The target is the addiction module toxin RelE.

Target sequence: MQLQQMSPVFWVGDAKKRLSEFPAEVQNEIGSILQRVQWAETPRKTKPLRGFSGVYEIISNHNRGTYRAIYAMNLGDLIYILHCFQKKSKFGIKTPKKEIDLIRRRLNRAEEHALQEDKNE

Starting minibinder: SELRAAIEYLEFLLRQELDQSTALRVYRAIRRLIRRLRRAGAEGSEEYRELRELHQRLFRKYLHYSPGGAAGQAAQAEEEQ

Computed backbone of the complex, before any changes:
Amino acid sequence: MQLQQMSPVFWVGDAKKRLSEFPAEVQNEIGSILQRVQWAETPRKTKPLRGFSGVYEIISNHNRGTYRAIYAMNLGDLIYILHCFQKKSKFGIKTPKKEIDLIRRRLNRAEEHALQEDKNE
Amino acid sequence: SELRAAIEYLEFLLRQELDQSTALRVYRAIRRLIRRLRRAGAEGSEEYRELRELHQRLFRKYLHYSPGGAAGQAAQAEEEQ
């Protein structure tokens, strides 16, 4: 019964490929956090993404790199993985506009997908 | 029976590589079958047990992120032998 209560993940665009390119330890940490999210838990390493509603980020630090995985919830019963990327190690650098624009476009795609899935009951 | 044939077809599908849209549709179809069997009081049937097992295998393979891809690959390959 436990696995039947987990929310399925759904990857948007190349998000899965991007995650697969991260160091193995980063993939393991993000994966463990995603598993908790699939169980509707609220892991400590997740934060709302500024400027979005229902969009969250997972932050994983490894050596001098910061890696982020961006996901959307509450668009039906799926967890959408919108984008995964490495942030430069420089302090004070905000998420580049290019990454934010991609996340917004993929959120729009996820919202459209969720509406179609609701019609297919 | 139609249910037995459906189970055999689902087992065949799980030996293939599905894209995630197809995997999601199959996952939801299996969930609907399981719900129908529950409503019919057939939770003790062999078919119910097999469908639950297929449902979990499909979820783990396609709809659950398995960290440490190498370890996940090895476990899946051995299970499918």
């Amino acid at each position: 019964m436990q696995l039947q209560q987990m929310s399925p993940v759904f990857w948007v665009g190349d998000a899965k490929k991007r995650l697969s390119e991260f160091p193995a330890e980063v993939q393991n940490e993000i994966g463990s956090i995603l598993q908790r999210v699939q169980w509707a838990e609220t892991p400590r390493k997740t934060k709302p993404l500024r400027g979005f509603s229902g969009v969250y980020e997972i932050i994983s630090n490894h050596n001098r790199g910061t890696y982020r995985a961006i996901y959307a919830m509450n668009l039906g019963d799926l967890i959408y993985i919108l984008h995964c990327f490495q942030k430069k190690s420089k302090f004070g650098i905000k998420t580049p506009k290019k990454e934010i624009d991609l996340i917004r476009r993929r959120l729009n795609r996820a919202e459209e997908h969720a509406l179609q899935e609701d019609k297919n009951e | 029976s139609e249910l037995r044939a459906a189970i055999e077809y689902l087992e065949f599908l799980l030996r293939q590589e599905l894209d995630q849209s197809t995997a999601l549709r199959v996952y939801r179809a299996i969930r609907r079958l399981i719900r129908r069997l529950r409503r019919a009081g057939a939770e003790g049937s062999e078919e119910y047990r097999e469908l639950r097992e297929l449902h979990q295998r499909l979820f783990r393979k396609y709809l659950h992120y398995s960290p440490g891809g190498a370890a996940g690959q090895a476990a899946q390959a051995e299970e499918e032998q």

All structures and binding changes described here were predicted by computation, and none was confirmed by measurement.

With R38N and G68L, the binder was predicted to hold the target about as well as the starting design did. Binder Arg38, in helix 2, had only grazed the target's Met1 and Gln4, and asparagine made no lasting contact. In the binder's loop, Leu68 brushed target Asn28 just as glycine had. Both positions seemed peripheral, and the starting design remained the current lead.

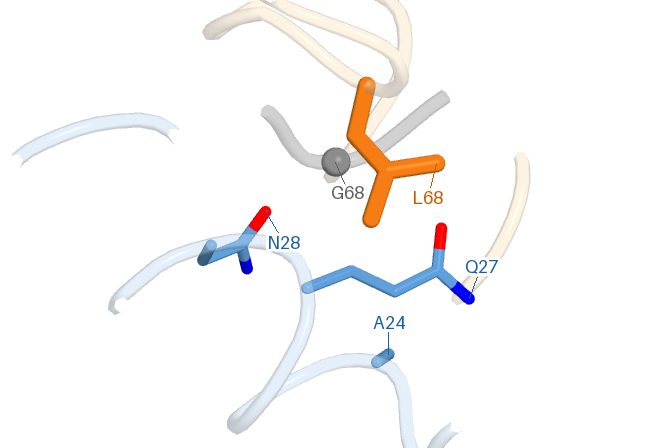
G68L beside target Ala24, Gln27 and Asn28, with the old residue in gray, the new side chain in orange and target residues in blue. Here and below, any dashes link polar atoms that lie close in one sampled model; only those that persist from model to model count as bonds in the text.

The computed read on Y27N with R28N was a probable loss in affinity. On binder helix 2, Tyr27 had rested against target Pro8, while Arg28 formed salt bridges with target Asp77 and Glu117. Asparagine offers neither a broad ring nor a positive charge, so either mutation could have hurt. The variant could not be placed reliably on the target, which left its new contacts unknown.

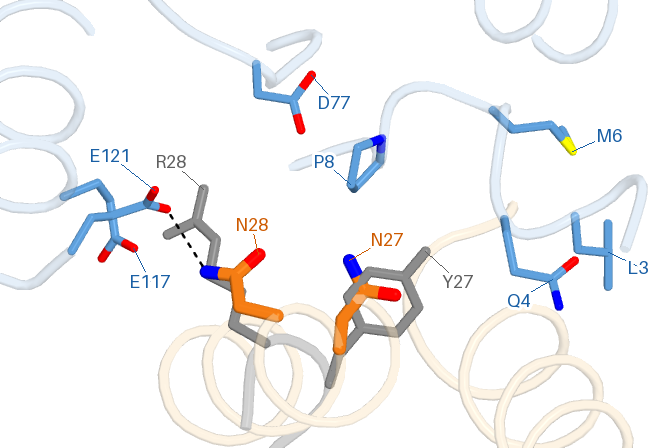
Y27N and R28N, with target residues including Pro8, Asp77, Glu117 and Glu121.

Modeling Q20I together with R52F suggested impaired binding. Binder Gln20 had lain against target Phe10 and hydrogen-bonded to the backbone of Trp11, while Arg52, in binder helix 3, had leaned on target Met1. No dependable pose emerged. An isoleucine side chain cannot form that hydrogen bond, a plausible cost, though its effect could not be separated from that of R52F.

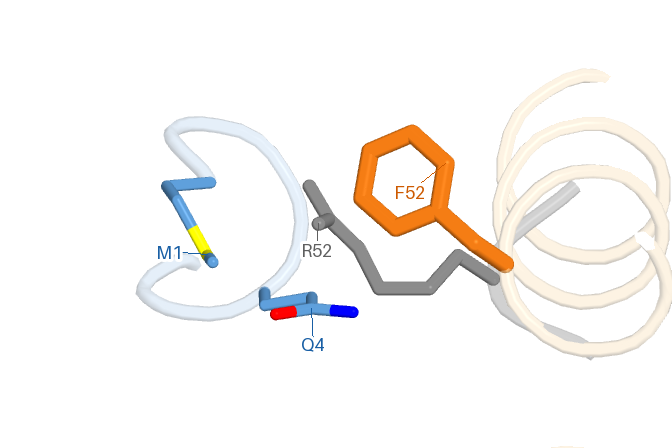
R52F near target Met1 and Gln4, with the variant laid onto the current lead's pose.

Given L63A alone, the binder was expected to bind far worse. Leu63, in binder helix 3, had packed against target Pro8, and its backbone had hydrogen-bonded to the target's Val9 backbone and to Gln38. Alanine has the same backbone groups, yet the variant found no convincing placement. The leucine side chain may therefore have supplied the packing that held those groups in position.

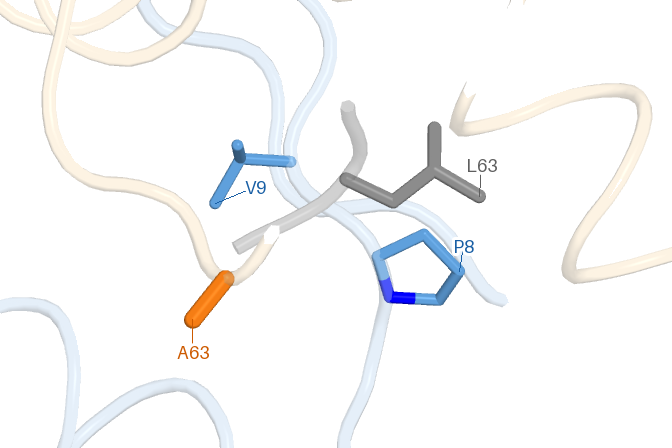
L63A beside target Pro8 and Val9, overlaid on the current lead's pose.

S21N with L63K was predicted to be highly detrimental relative to the current lead. Binder Ser21 had only skimmed target Phe10, so suspicion fell mainly on the loss of Leu63. Lysine would bring a charge to the nonpolar ring of target Pro8, a poor match, although the paired mutations and an uncertain pose left that an inference.

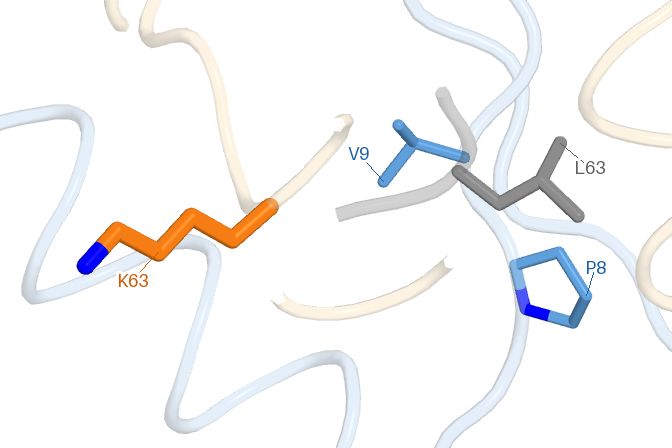
L63K beside target Pro8 and Val9, with the variant superimposed on the current lead's pose.

For L24S and H64R, the prediction was much looser binding. Binder Leu24 had nestled against the target's Phe10 and Leu78, and binder His64 against target Gln35. A small, polar serine would cover that hydrophobic pair poorly, while arginine would replace a compact ring with a long, charged chain. The complex was too uncertain to show what either new residue did.

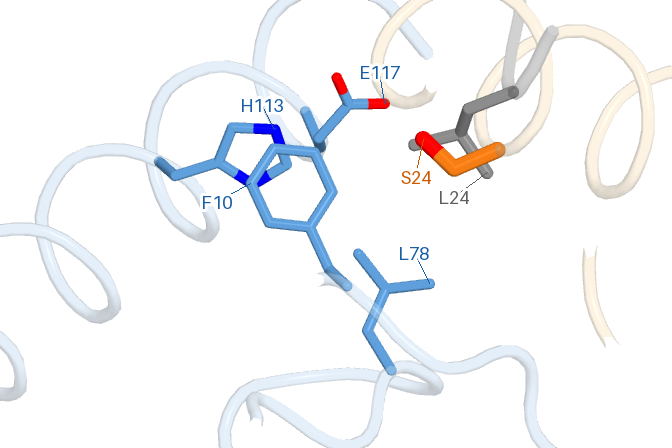
L24S among target Phe10, Leu78, His113 and Glu117.

Y65T came out of the calculation as a probable loss in affinity. From the binder's loop, Tyr65 had reached the target's Trp11, Leu19, Gly31 and Leu34 and hydrogen-bonded to Gln27. The variant had no trustworthy pose, but threonine was presumably too short to span this largely hydrophobic patch.

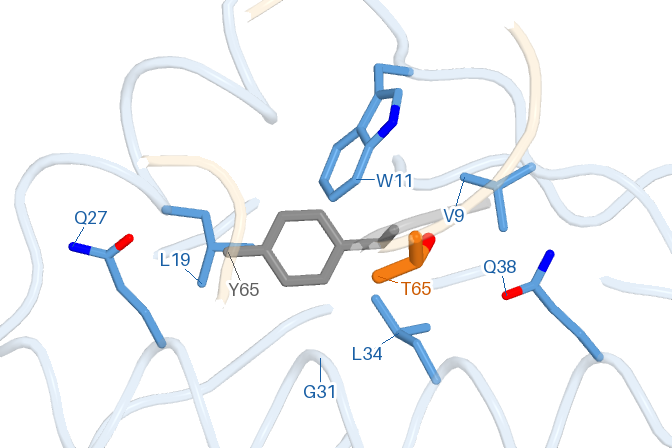
Y65T, with target residues including Trp11, Leu19, Gln27, Gly31 and Leu34.

When Q20R and F59I were modeled, they appeared to impair binding severely. Phe59, on binder helix 3, had covered the target's Met6, Ser7 and Pro8, a stretch that a flat ring may fit better than branched isoleucine. Arginine could also have disturbed the contacts of binder Gln20 with target Phe10 and Trp11. No reliable arrangement emerged, and neither mutation could be blamed alone.

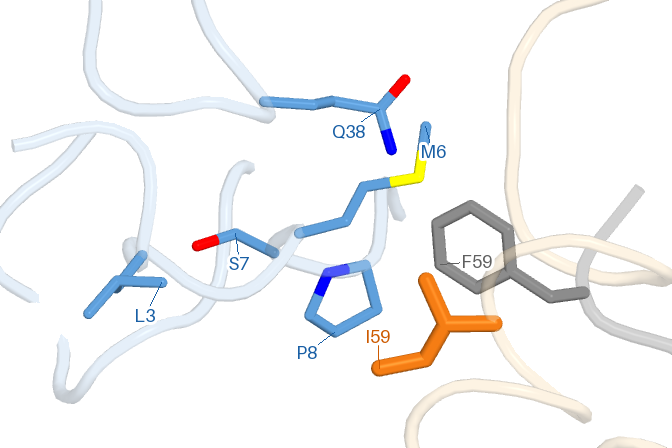
F59I near target Leu3, Met6, Ser7, Pro8 and Gln38.

A binder carrying just L63I was expected to bind much worse. Isoleucine matches leucine in size and is similarly hydrophobic, but it branches closer to the backbone. Even that difference left the binder without a well-defined pose, suggesting that the packing at target Pro8 and the neighboring backbone hydrogen bonds depended on side-chain shape.

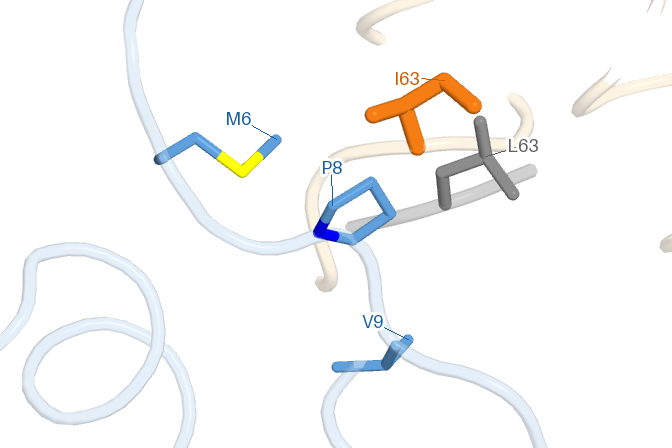
L63I next to target Met6, Pro8 and Val9.

L24S with F59Y was computed to be detrimental to binding. Serine again removed the binder leucine that had met target Phe10 and Leu78, while tyrosine added a hydroxyl to the ring that had lain over target Met6 through Pro8. The pose was unresolved, and this pairing could not show whether tyrosine alone was tolerable. The starting design was still the current lead.

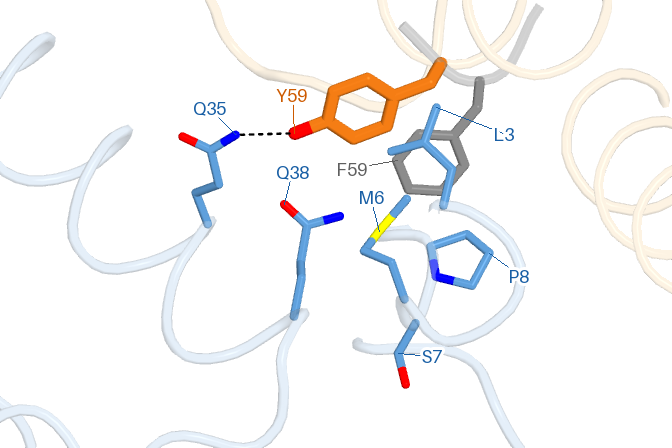
F59Y, with target residues including Leu3, Met6, Ser7 and Pro8.

With S66G, the binder was predicted to hold the target more tightly. Ser66, in the binder's loop, had made no steady contact, whereas glycine lightly approached target Gly31, Ser32 and Gln35. Elsewhere, binder Gln56 gained packing against target Met1, and binder Pro67 lost its packing against target Asn28. Glycine's small size and backbone freedom may have let the loop settle against the target helix, though these modest contact changes did not establish the cause. S66G was carried forward in the current lead.

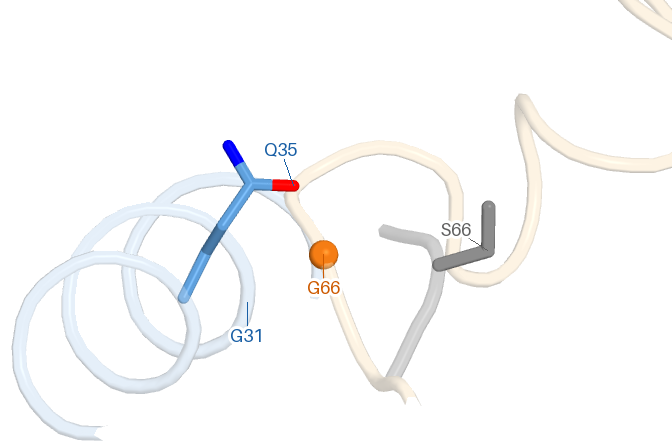
S66G beside target Gly31 and Gln35.

The computed read on S21E with R52Q was a probable gain in affinity. Where binder Ser21 had merely grazed target Phe10, glutamate packed against the ring and hydrogen-bonded to target His113, although it also sat near the like charge of target Glu117. Binder Arg52, which in the current lead hydrogen-bonded to the backbone of target Met1, became a glutamine that just brushed target Gln4. The longer reach of Glu21 offered a plausible explanation, but neither mutation was tested alone. Both joined the current lead.

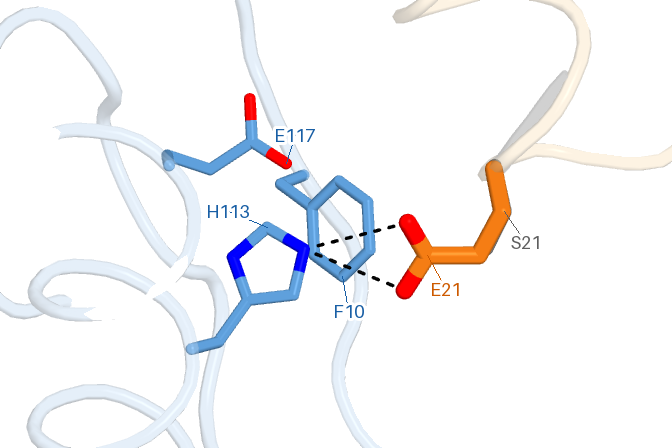
S21E with target Phe10, His113 and Glu117.

Modeled together, H64Y and E80D appeared to enhance binding. Binder Tyr64 packed against target Met6 and Gln35 and hydrogen-bonded to Gln35, just as histidine had in the current lead. Binder position 80 made no stable contact before or after. The larger ring may have fitted the same surface more fully, but the contacts themselves did not explain the gain. Both mutations were kept, alongside S66G, S21E and R52Q.

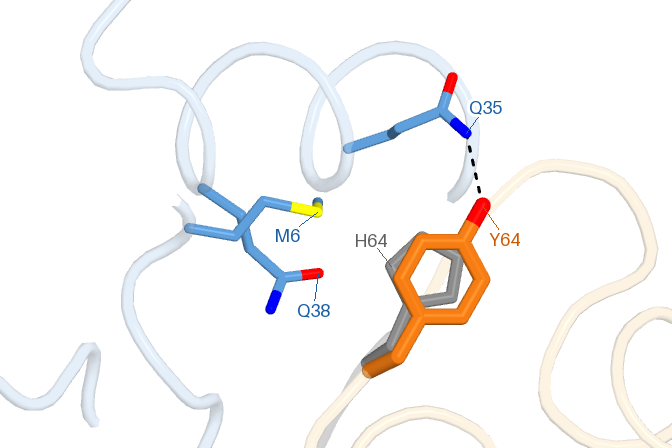
H64Y near target Met6, Gln35 and Gln38.

Given R28Q and Y65G, the current lead was expected to bind worse. Binder Arg28 had formed salt bridges with target Asp77, Glu117 and Glu121, and neutral glutamine only skimmed the two glutamates. Binder Gly65 kept a backbone hydrogen bond to target Gln38 but gave up the tyrosine's packing against Trp11, Leu19, Gly31 and Leu34. Nearby, the binder's Pro67 lost its packing against target Gln35, and its Gly68 lost a backbone hydrogen bond to target Asn28. The missing charge and the missing ring could both have contributed.

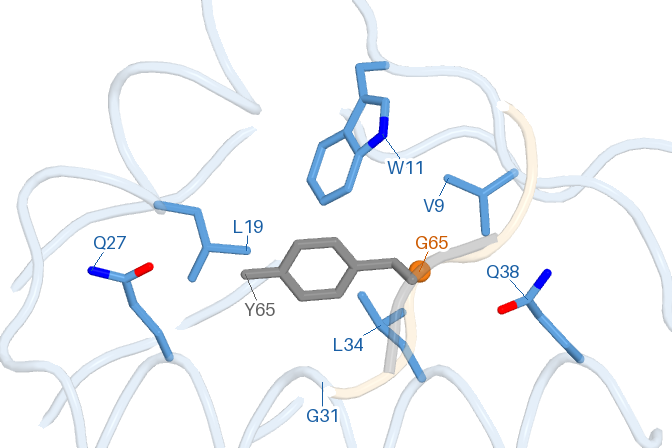
Y65G, with target residues including Trp11, Leu19, Gly31, Leu34 and Gln38.

Q20K with L63F was predicted to be unfavorable relative to the current lead. Binder Lys20 retained the contact with target Phe10 and the hydrogen bond to the Trp11 backbone, but no longer packed against Trp11. Binder Phe63 kept the leucine's contacts, while packing against target Glu117 passed from binder Leu24 to Arg28. Such small differences explained little, though reduced packing at position 20 or an awkward fit of the bulkier ring was possible.

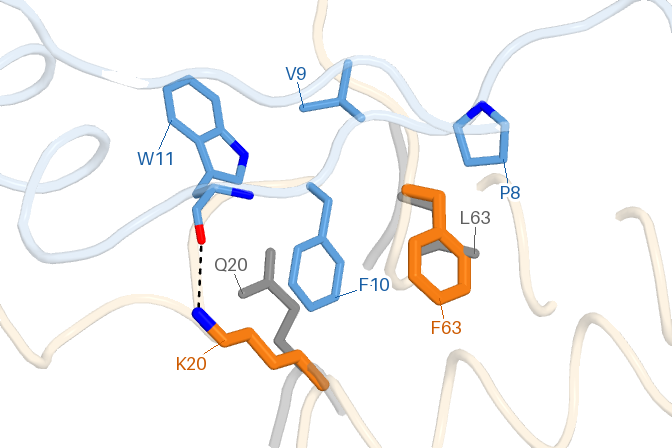
L63F and Q20K along target Pro8, Val9, Phe10 and Trp11.

For R28K and A70L, the prediction was looser binding. Binder Lys28 kept the salt bridges to target Glu117 and Glu121 but lost the one to Asp77, along with the packing against Glu121. In binder helix 4, Leu70 packed against target Trp11, Lys16 and Ser20, where alanine had hardly reached Lys16, and binder His55 gained a hydrogen bond to target Gln4. The added contacts thus brought no net benefit. Arginine's broad charged group may have spanned the acidic cluster better than lysine, although Leu70 could have carried a cost of its own.

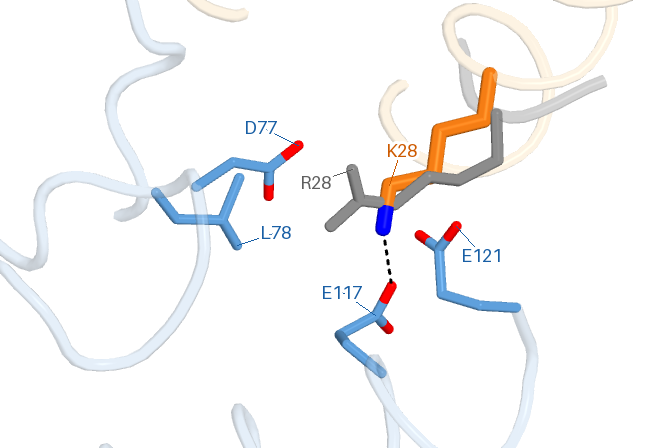
R28K among target Asp77, Leu78, Glu117 and Glu121.

F59Q came out of the calculation as a large loss in affinity. Binder Phe59 had covered the target's Leu3, Met6, Ser7 and Pro8, and glutamine retained only Met6. As a lone mutation, this gave the clearest sign that the target's N-terminal stretch favored a broad, nonpolar partner.

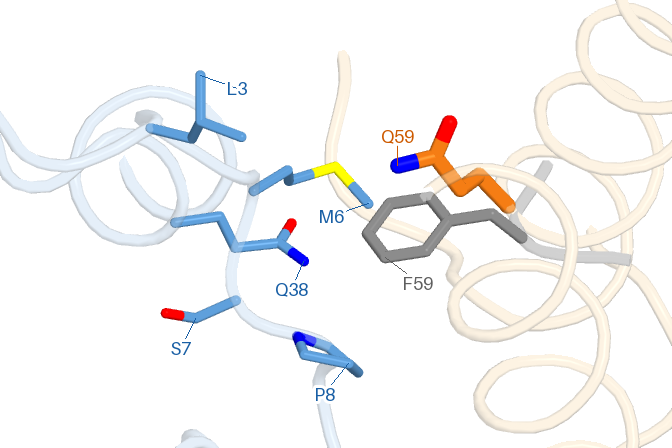
F59Q near target Leu3, Met6, Ser7, Pro8 and Gln38.

Modeling R60M with Y64G pointed to severely impaired binding. Binder Met60 lay against target Leu3 as arginine had. Binder Gly64, however, lost the packing against target Met6 and Gln35 and the hydrogen bond to Gln35, leaving only a faint contact with Gln38. Binder Pro67 also lost its packing against that same Gln35. Removal of the ring seemed the likelier cause, though it was not isolated.

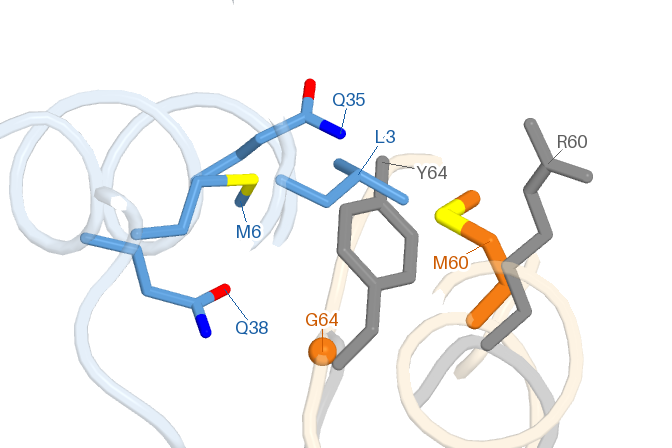
Y64G and R60M with target Leu3, Met6, Gln35 and Gln38.

A binder carrying L63I and Y64G was expected to bind far worse. Its Ile63 packed against target Met6 and Pro8 and kept the hydrogen bond to Gln38, but the backbone pairing with Val9 disappeared, and binder Gly64 again gave up the tyrosine's contacts. The pose shifted, with binder Leu24, Pro67 and Gly68 losing contacts to target Glu117, Ser32 and Asn28, respectively. This fitted the idea that the two side chains helped align the binder's backbone with the target strand.

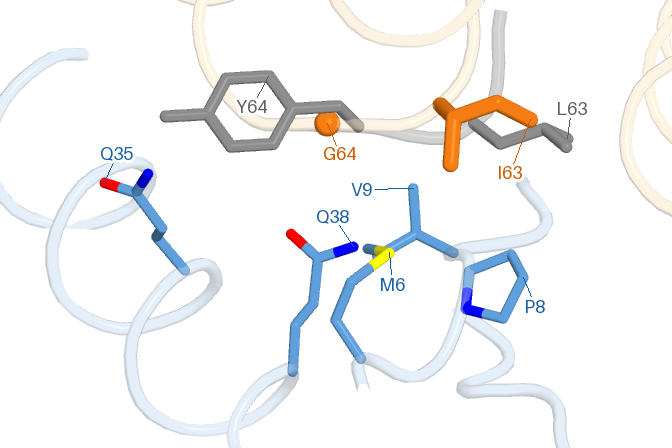
L63I and Y64G with target Met6, Pro8, Val9, Gln35 and Gln38.

The best design overall carried S21E, R52Q, H64Y, S66G and E80D. It had a confidently modeled interface and was predicted to bind far better than the starting design.

Final sequence: SELRAAIEYLEFLLRQELDQETALRVYRAIRRLIRRLRRAGAEGSEEYRELQELHQRLFRKYLYYGPGGAAGQAAQAEEDQ

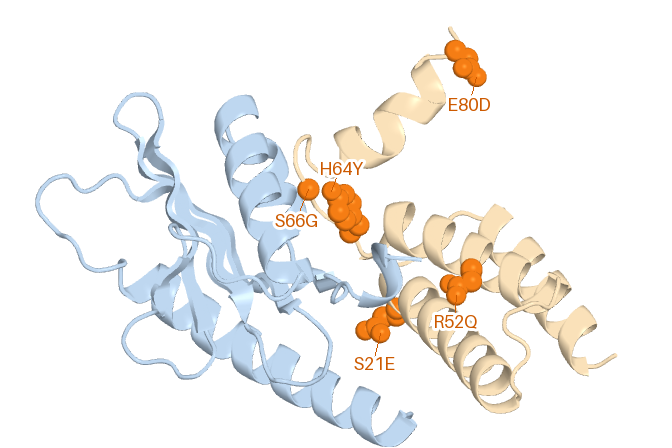
The whole final complex, with the target in pale blue, the binder in pale orange and the side chains that differ from the start as orange spheres.

Taken together, the predictions favored a binder that covered the target's stretch from Leu3 to Trp11 with closely fitting nonpolar side chains. Single mutations made the strongest case for three binder positions. These were an aromatic Phe59 over target Leu3 and Met6 through Pro8, Leu63 against target Pro8 with its backbone paired to Val9, and a large Tyr65 ring on the patch around target Trp11, Leu19 and Leu34. Glycine was also preferred to serine at binder position 66, where the loop passed the target helix.

Paired mutations gave more tentative support to binder Tyr64 against target Met6 and Gln35, and to a row of residues on binder helix 2. There, Gln20 met the backbone of target Trp11, Glu21 reached target Phe10 and His113, hydrophobic Leu24 covered target Phe10 and Leu78, Tyr27 rested on target Pro8, and Arg28 bridged the target's Asp77, Glu117 and Glu121. The predictions argued against stripping the rings from binder positions 59, 64 or 65, making position 24 small and polar, or assuming that conservative swaps, such as isoleucine for Leu63 or lysine for Arg28, would be harmless.